The target is the flagellar protein FlbT from Acetobacteraceae, possibly just one domain of it.

Target sequence: MSTLVLELRHGDMLIVNGAPIRFRSRTRVELTSRARFLFGKQILPAEAATTPARRIYFALQTAYIGNDEERAGGLALARDLVAEYRASAAGDDAKVLVNRALEAAEMDECYEALKLIRRVMRQEEAAGEPEAGLAYAG

Its binding site combines a helical face, including F58, T62, G73 and L77, with a neighbouring strand surface formed by M13, I15 and P20. Charged residues such as R22, R55, E70, D80 and E84 border these largely nonpolar patches.

The binder is an 88-residue miniprotein with this starting sequence: SKLLAEMTREERLAKAESLIAMTEALLAEMPEEFKKLRRKTKAVIKKLKDGKASGAYDAKTLRNFIFDYYALLFKSKIARVDKAAKNQ

In silico complex, binder last:
Amino acid sequence: MSTLVLELRHGDMLIVNGAPIRFRSRTRVELTSRARFLFGKQILPAEAATTPARRIYFALQTAYIGNDEERAGGLALARDLVAEYRASAAGDDAKVLVNRALEAAEMDECYEALKLIRRVMRQEEAAGEPEAGLAYAG
Amino acid sequence: SKLLAEMTREERLAKAESLIAMTEALLAEMPEEFKKLRRKTKAVIKKLKDGKASGAYDAKTLRNFIFDYYALLFKSKIARVDKAAKNQ
């Protein structure tokens, strides 16, 4: 496992162990120890959590970067949202991915879970996912 | 019918039981700037526990309050970082 180097630009955000860091200039950052981190486009803003998959992502994001209480709360929220997603009219492939993401999160692999939900979010974007439902254009 | 209505109210409270407990834990730690959400959430929990508005409230309503809490918390953390930079 090599040291991870991140390139951040003016206005970019990095969240490390729940602490948000705003960069005011182009900066190269080396992570020399294990950390829970998200940066740039990996961070879903609260106001963007408006579709079923994005709401699951936000719950798992909360669990990944939060303290112990936020972690427990984010997982509980994710379980409820995943159950609702599985009961919806969503496609079978999406339901499999969402379920696998929750399983990964329950095993404390929240970063992997976020990657899986990102795939579902991309499917929603391609289908023009309506805000209110899980209705998918055929 | 009357049997269905009774099941719905009691079933909704039972289904919301774990979310009520989680919501009450969050209320105990809720920051001062979230006081509007705190008041609304306390009112909903009271109605569910009293059974007076069980037809209008359910686990989904409490889940949405929990979601809103974490959304506000995240926005507050970001705002604090941006406010500190502005004050320099």

The binder's third helix makes most of the contacts, laying F67, Y70, F74 and I78 along the site. All structures and binding effects described here come from evaluating computer-built complexes, and none has been measured.

Do the binder mutations F67D, Y70D and V81W leave binding intact?

Prediction: No, they severely impair it. In the starting design, binder F67 rests against target residues including F58 and L77, binder Y70 against target T62, E70 and G73, and binder V81 against target P20. The mutant cannot be placed reliably, so its contacts are unknown. Putting carboxylates where aromatic rings covered the site is plausibly costly, although the bulky tryptophan may also contribute. The starting design is kept.

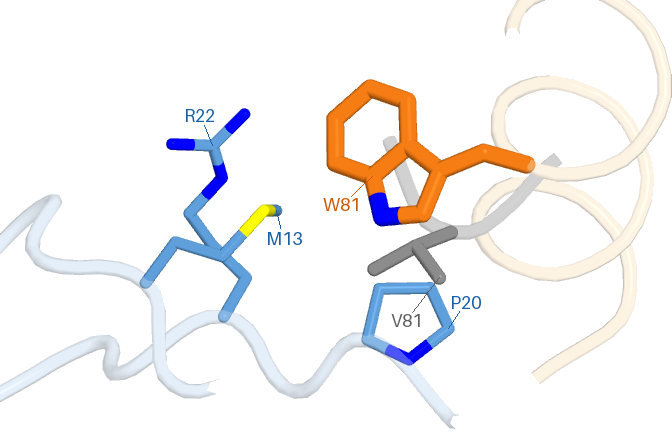
V81W near target M13, P20 and R22, with the mutant overlaid on the earlier pose, the old side chain gray, the new one orange and target residues blue. Each close-up shows one of several predicted models, with close polar atoms joined by dashes; a bond that most other predictions lack is treated as absent in the text.

How is the thermodynamic favourability of binding affected by E29D and A71K?

Prediction: It is essentially unaffected. Shortening binder E29, in the first helix, still leaves a negative charge near target E69. In the third helix, lysine at 71 lies against target A46 and F58, which alanine only grazed, but the added contact brings no evident benefit. Neither mutation is kept.

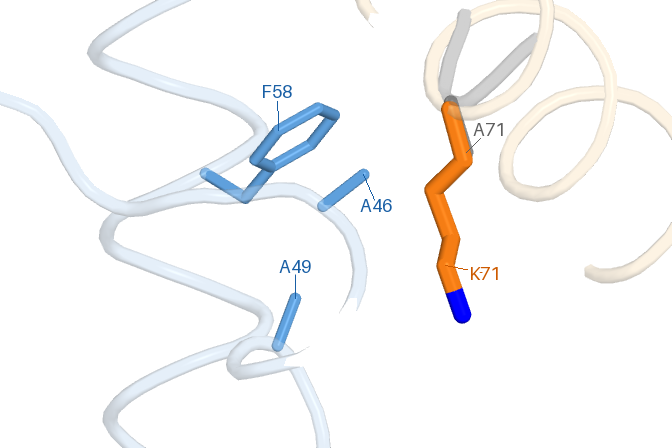
A71K beside target A46, A49 and F58.

Is this binder improved by M22R and D82S?

Prediction: It appears not; computed binding hardly changes. Binder M22, in the first helix, touches target G73 and A76. Arginine keeps the A76 contact and forms a salt bridge to target D80, while binder R63 loses its own bridge to that residue. Serine at binder position 82 gives up the bridge to target R22, and binder I78 leaves target P20. Gains and losses may offset each other, and the starting design stays.

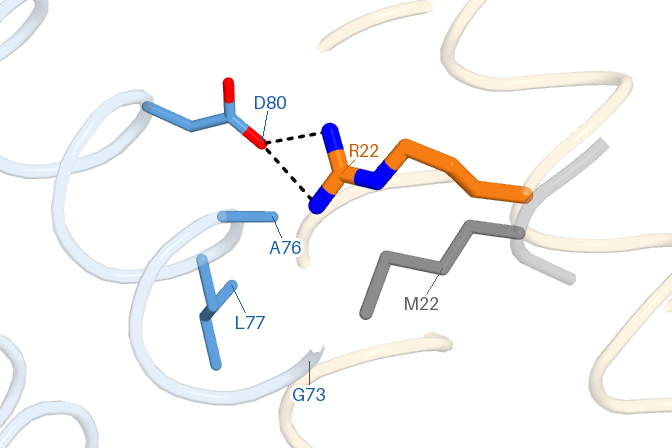
M22R with target G73, A76, L77 and D80.

Does binding remain intact with E32K and F65A?

Prediction: Yes, and it improves greatly. Binder position 32 lies in a loop and 65 in the third helix, and neither touches the target consistently before or after, so their own contacts do not explain the gain. Elsewhere, binder L3 settles against target R79, D80 and A83, while binder M22 loses target A76 and binder R63 loses its bridge to target D80. The pair may subtly change how the binder folds or sits, but neither mutation can be credited alone. This mutant becomes the best design so far.

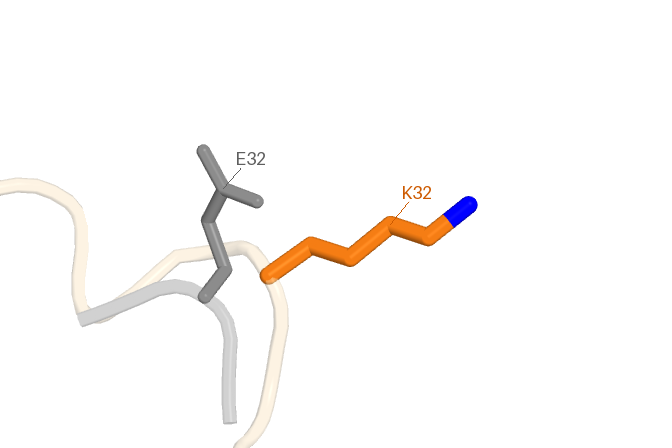
E32K, with the old binder overlaid on the new pose and no target residue near enough to draw.

What do K60Y, Y70M and I78A do to the thermodynamic favourability of binding?

Prediction: It goes down sharply. All three lie in the binder's third helix. Methionine at 70 touches target G73, G74 and L77 but loses the tyrosine's contacts with T62 and E70. Alanine at 78 no longer reaches target M13 and P20, and tyrosine at 60 drops a marginal contact with target E84. Reduced packing at 70 and 78 is a likely cause, though the effects cannot be separated. The mutant is discarded.

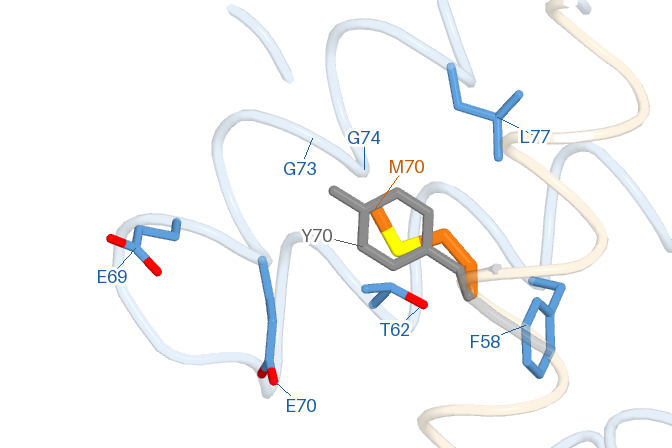
Y70M among target T62, E70, G73, G74 and L77.

Do K36E and K75L make this a better binder?

Prediction: Apparently not; modelled binding stays about level. The charge reversal at binder position 36, in the second helix, has no lasting contact with the target. Leucine at 75, in the third, keeps the lysine's contact with target A46 but not E47, which suggests that a positive charge is dispensable there. Neither mutation is carried forward.

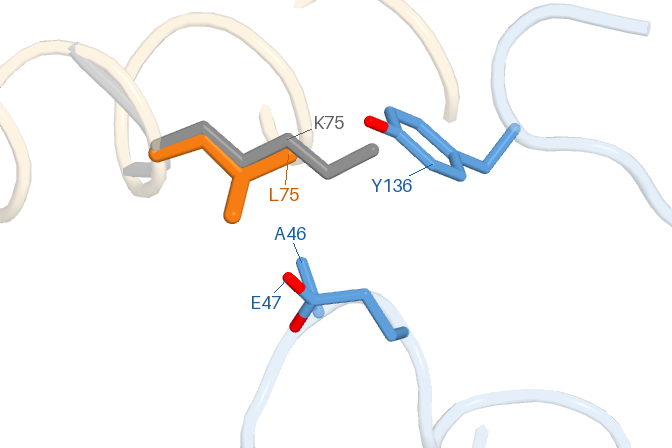
K75L near target A46, E47 and Y136.

Do K75Y and K77G leave binding intact?

Prediction: No, they impair it. Tyrosine at binder position 75 retains target A46 and E47 and adds hydrogen bonding to E47, including its backbone. Glycine at binder position 77, however, removes a salt bridge to target E70 and only brushes target P20. Losing that ion pair, along with glycine's tendency to loosen a helix, may outweigh the new hydrogen bonding. The best design so far stands.

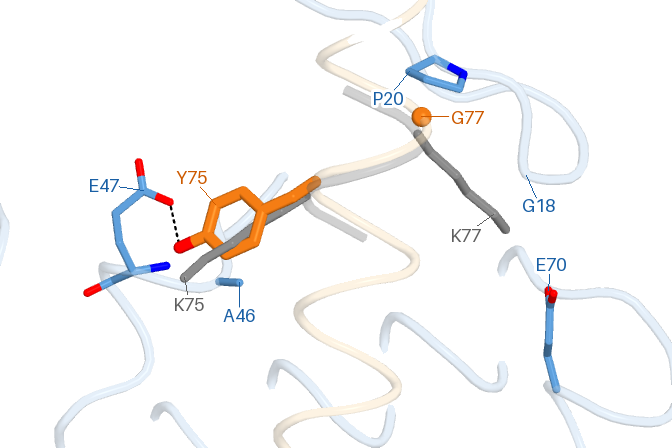
K75Y and K77G with target G18, P20, A46, E47 and E70.

How does the thermodynamic favourability of binding respond to F67N and Y70I?

Prediction: It falls a long way. Binder F67 spans target A49, R55, F58 and L77, of which asparagine keeps only L77. Isoleucine at 70 touches target F58, A59, T62 and L77 but abandons E70 and G73. A short, branched side chain may be a poor substitute for a flat ring lying over a glycine, though the change at 67 could share the blame. Both mutations are dropped.

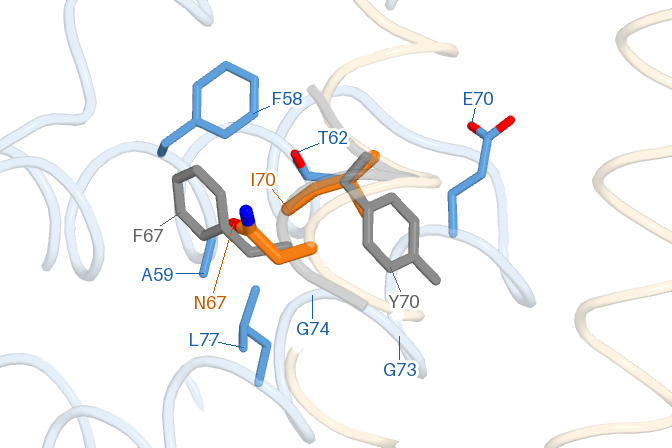
Y70I and F67N with target F58, A59, T62, E70, G73 and L77.

Is the binder improved by I66V, I78V and K83R?

Prediction: It appears not; little changes. These are conservative swaps in the third helix. Valine at 66 still meets target L77, valine at 78 keeps target M13 while losing P20, and position 83 has no stable partner either way. Slightly smaller hydrophobic side chains seem sufficient at 66 and 78, but the mutant is not adopted.

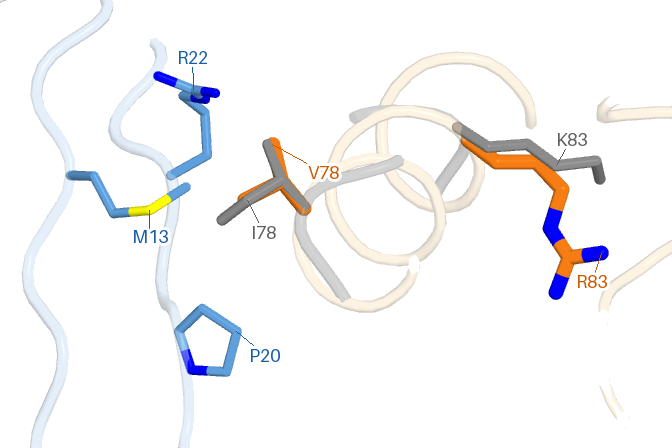
I78V and K83R, shown with target M13, P20 and R22.

Is binding preserved with T8S, T61G and I78V?

Prediction: Yes, it is essentially untouched. Binder positions 8, in a loop, and 61, in the third helix, make no steady contact before or after. Valine at 78 again holds target M13 and releases P20, further suggesting that this P20 contact is expendable. None of the three is kept.

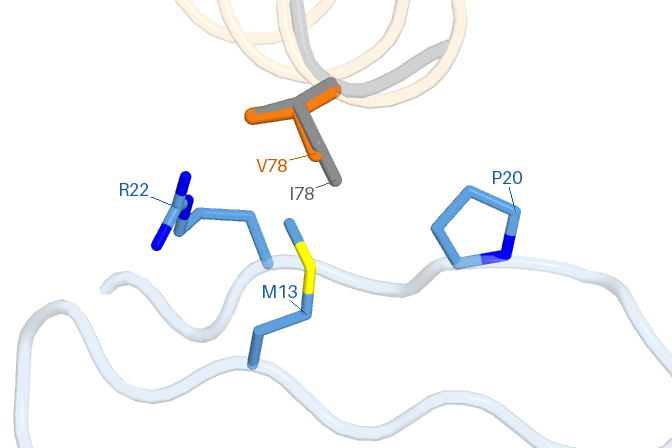
I78V beside target M13, P20 and R22.

How is the thermodynamic favourability of binding affected by L3Y and K75L?

Prediction: It stays about the same. Tyrosine in the binder's N-terminal loop lies against target R79, D80 and A83 just as leucine did, so this patch seems to accept either shape. Leucine at 75 again keeps target A46 and loses E47. The best design so far is unchanged.

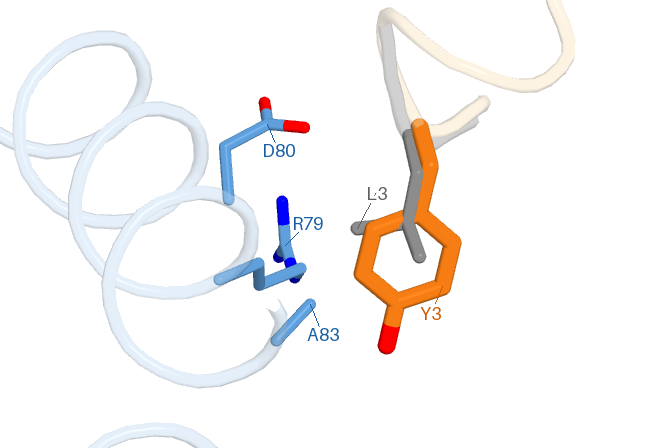
L3Y against target R79, D80 and A83.

Is this binder improved by K60R, F74W and K75L?

Prediction: It appears so; computed binding is stronger. Binder F74 touched target I15, I43 and F58. Tryptophan gives up I43, keeps the others, extends to target G18, P20 and G66, and hydrogen-bonds to target T62. Binder K77 also gains contact with target P20 and a hydrogen bond to the G18 backbone. Arginine at 60 loses the faint touch on target E84, while leucine at 75 here retains both target A46 and E47. The larger indole ring, with its hydrogen-bond donor, is an attractive explanation, but no mutant tests it alone. All three mutations enter the best design so far.

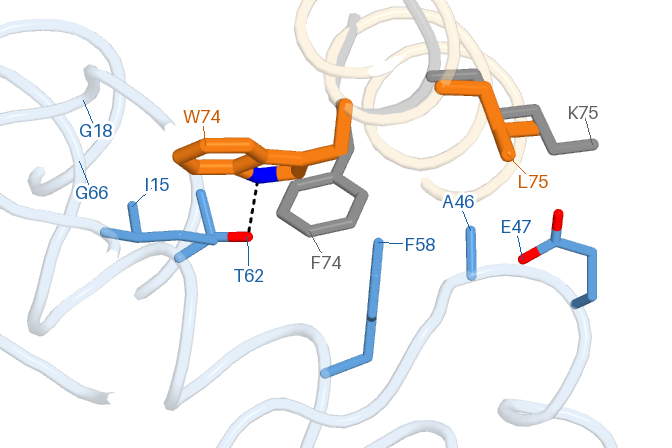
F74W and K75L with target I15, G18, A46, E47, F58, T62 and G66.

Do L75F and I78V leave binding intact?

Prediction: Yes, with almost no change. Phenylalanine at binder position 75 covers target A46 and E47 as leucine did, so the ring seems to add little. Valine at 78 once more keeps target M13 without P20, and binder W74 loses target G66. Neither mutation is retained.

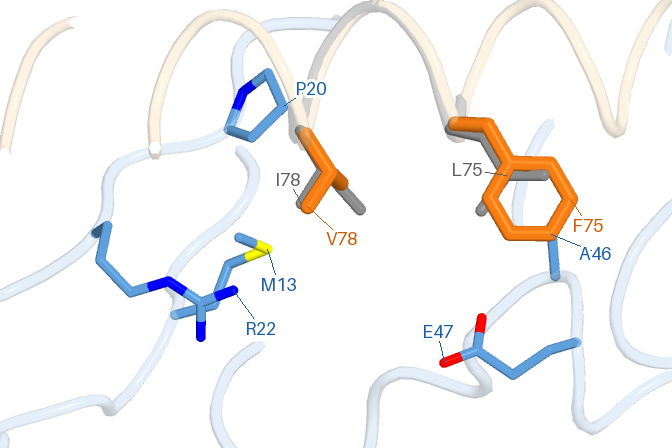
I78V and L75F with target M13, P20, R22, A46 and E47.

What happens to the thermodynamic favourability of binding with I66L and F67D?

Prediction: It is largely unaffected. Leucine at 66 loosens the contact with target L77, and aspartate at 67 only skims target R55, L77 and L81, whereas phenylalanine sat against R55, F58 and L77. Binder N64 also loses its hydrogen bond to target R55. New contacts from binder R63 and Y70 to target L77 may compensate, and the positive charge of target R55 may help accommodate the aspartate. Binder F67 thus appears dispensable, at least in this design, although earlier mutants that replaced it together with Y70 fared badly. The mutant is not adopted.

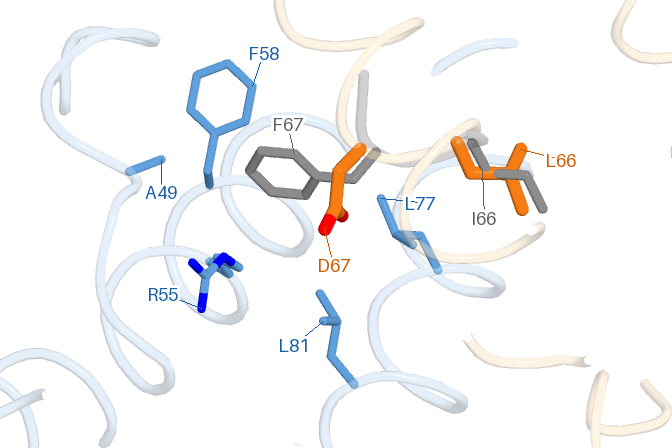
F67D and I66L near target A49, R55, F58, L77 and L81.

Do Y70L, W74V and L75W improve the binder?

Prediction: It appears not; modelled binding worsens greatly. Leucine at 70 keeps target T62 but trades G73 for L77. Valine at 74 scarcely reaches target F58 and T62, forfeiting the tryptophan's broad packing and hydrogen bond, and binder K77 loses target G18 and P20. Tryptophan at 75 touches target A46 but not E47, and apparently cannot make up for the rings removed at 70 and 74. The mutant is discarded.

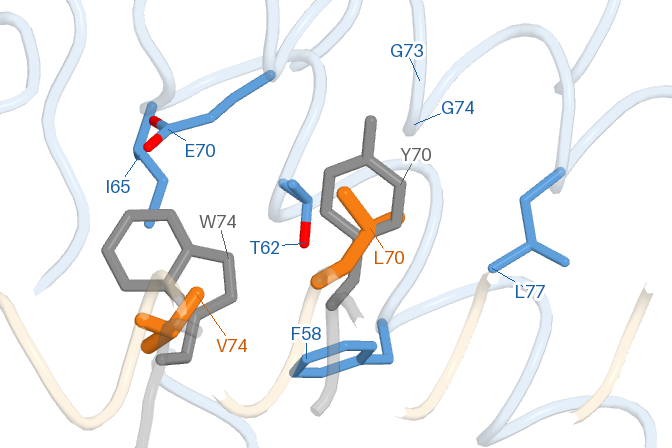
W74V and Y70L with target F58, T62, I65, G73 and L77.

Does binding stay intact with L3I, D68L and I78V?

Prediction: Yes, it is essentially untouched. Isoleucine at binder position 3 keeps target R79 and D80 but not A83, while binder S1 picks up target R79. Leucine at 68, in the third helix, loses a glancing contact with target L134, and valine at 78 again keeps only target M13. These small changes seem peripheral, and none is carried forward.

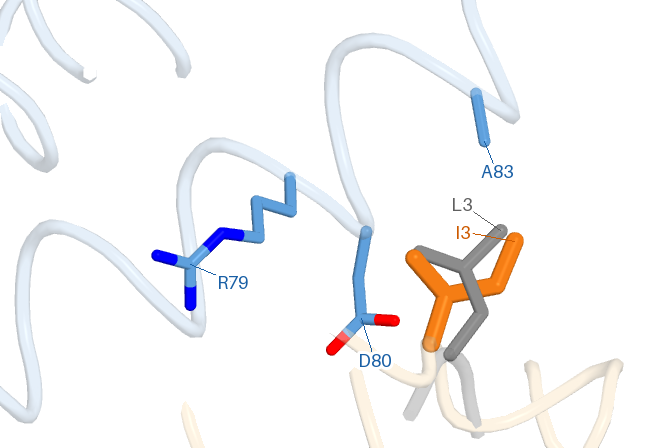
L3I beside target R79, D80 and A83.

The best design overall carries E32K, K60R, F65A, F74W and K75L. It has a confidently modelled interface and is predicted to bind far better than the starting design.

Final sequence: SKLLAEMTREERLAKAESLIAMTEALLAEMPKEFKKLRRKTKAVIKKLKDGKASGAYDARTLRNAIFDYYALLWLSKIARVDKAAKNQ

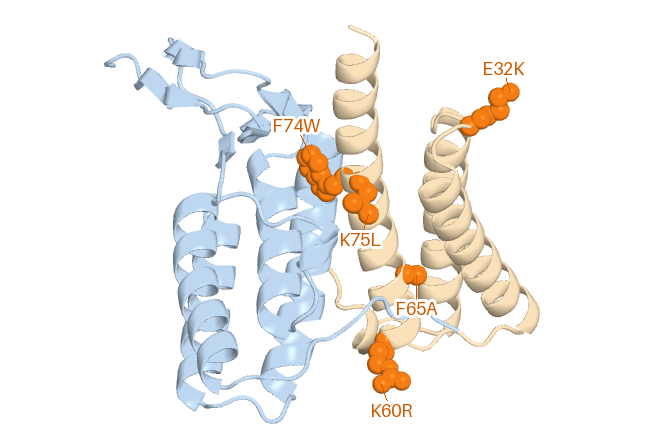
The whole final complex, with the target pale blue, the binder pale orange and side chains that differ from the start as orange spheres.

For this target, the predictions favour a helix with large aromatic side chains at binder positions 70 and 74: tyrosine over target T62 and G73, and tryptophan reaching from target F58 to I15 and P20 while hydrogen-bonding to T62. They also favour keeping lysine at 77, paired with target E70, and a branched hydrophobic residue at 78 against target M13, where valine suffices. Binder K32 and A65 are favoured as a pair despite lacking direct contacts. With them, binder position 3 rests on target R79 and D80, and leucine, isoleucine or tyrosine all serve there.

Binder positions 66 and 75 are more forgiving in the models, and the ring at 67 and the salt bridge at 82 could each be lost in one setting. The main thing to avoid is a nonaromatic replacement for binder Y70, which featured in every large predicted loss, though always alongside other mutations. Valine at 74, glycine at 77 and alanine at 78 are suspect too, with the same caveat.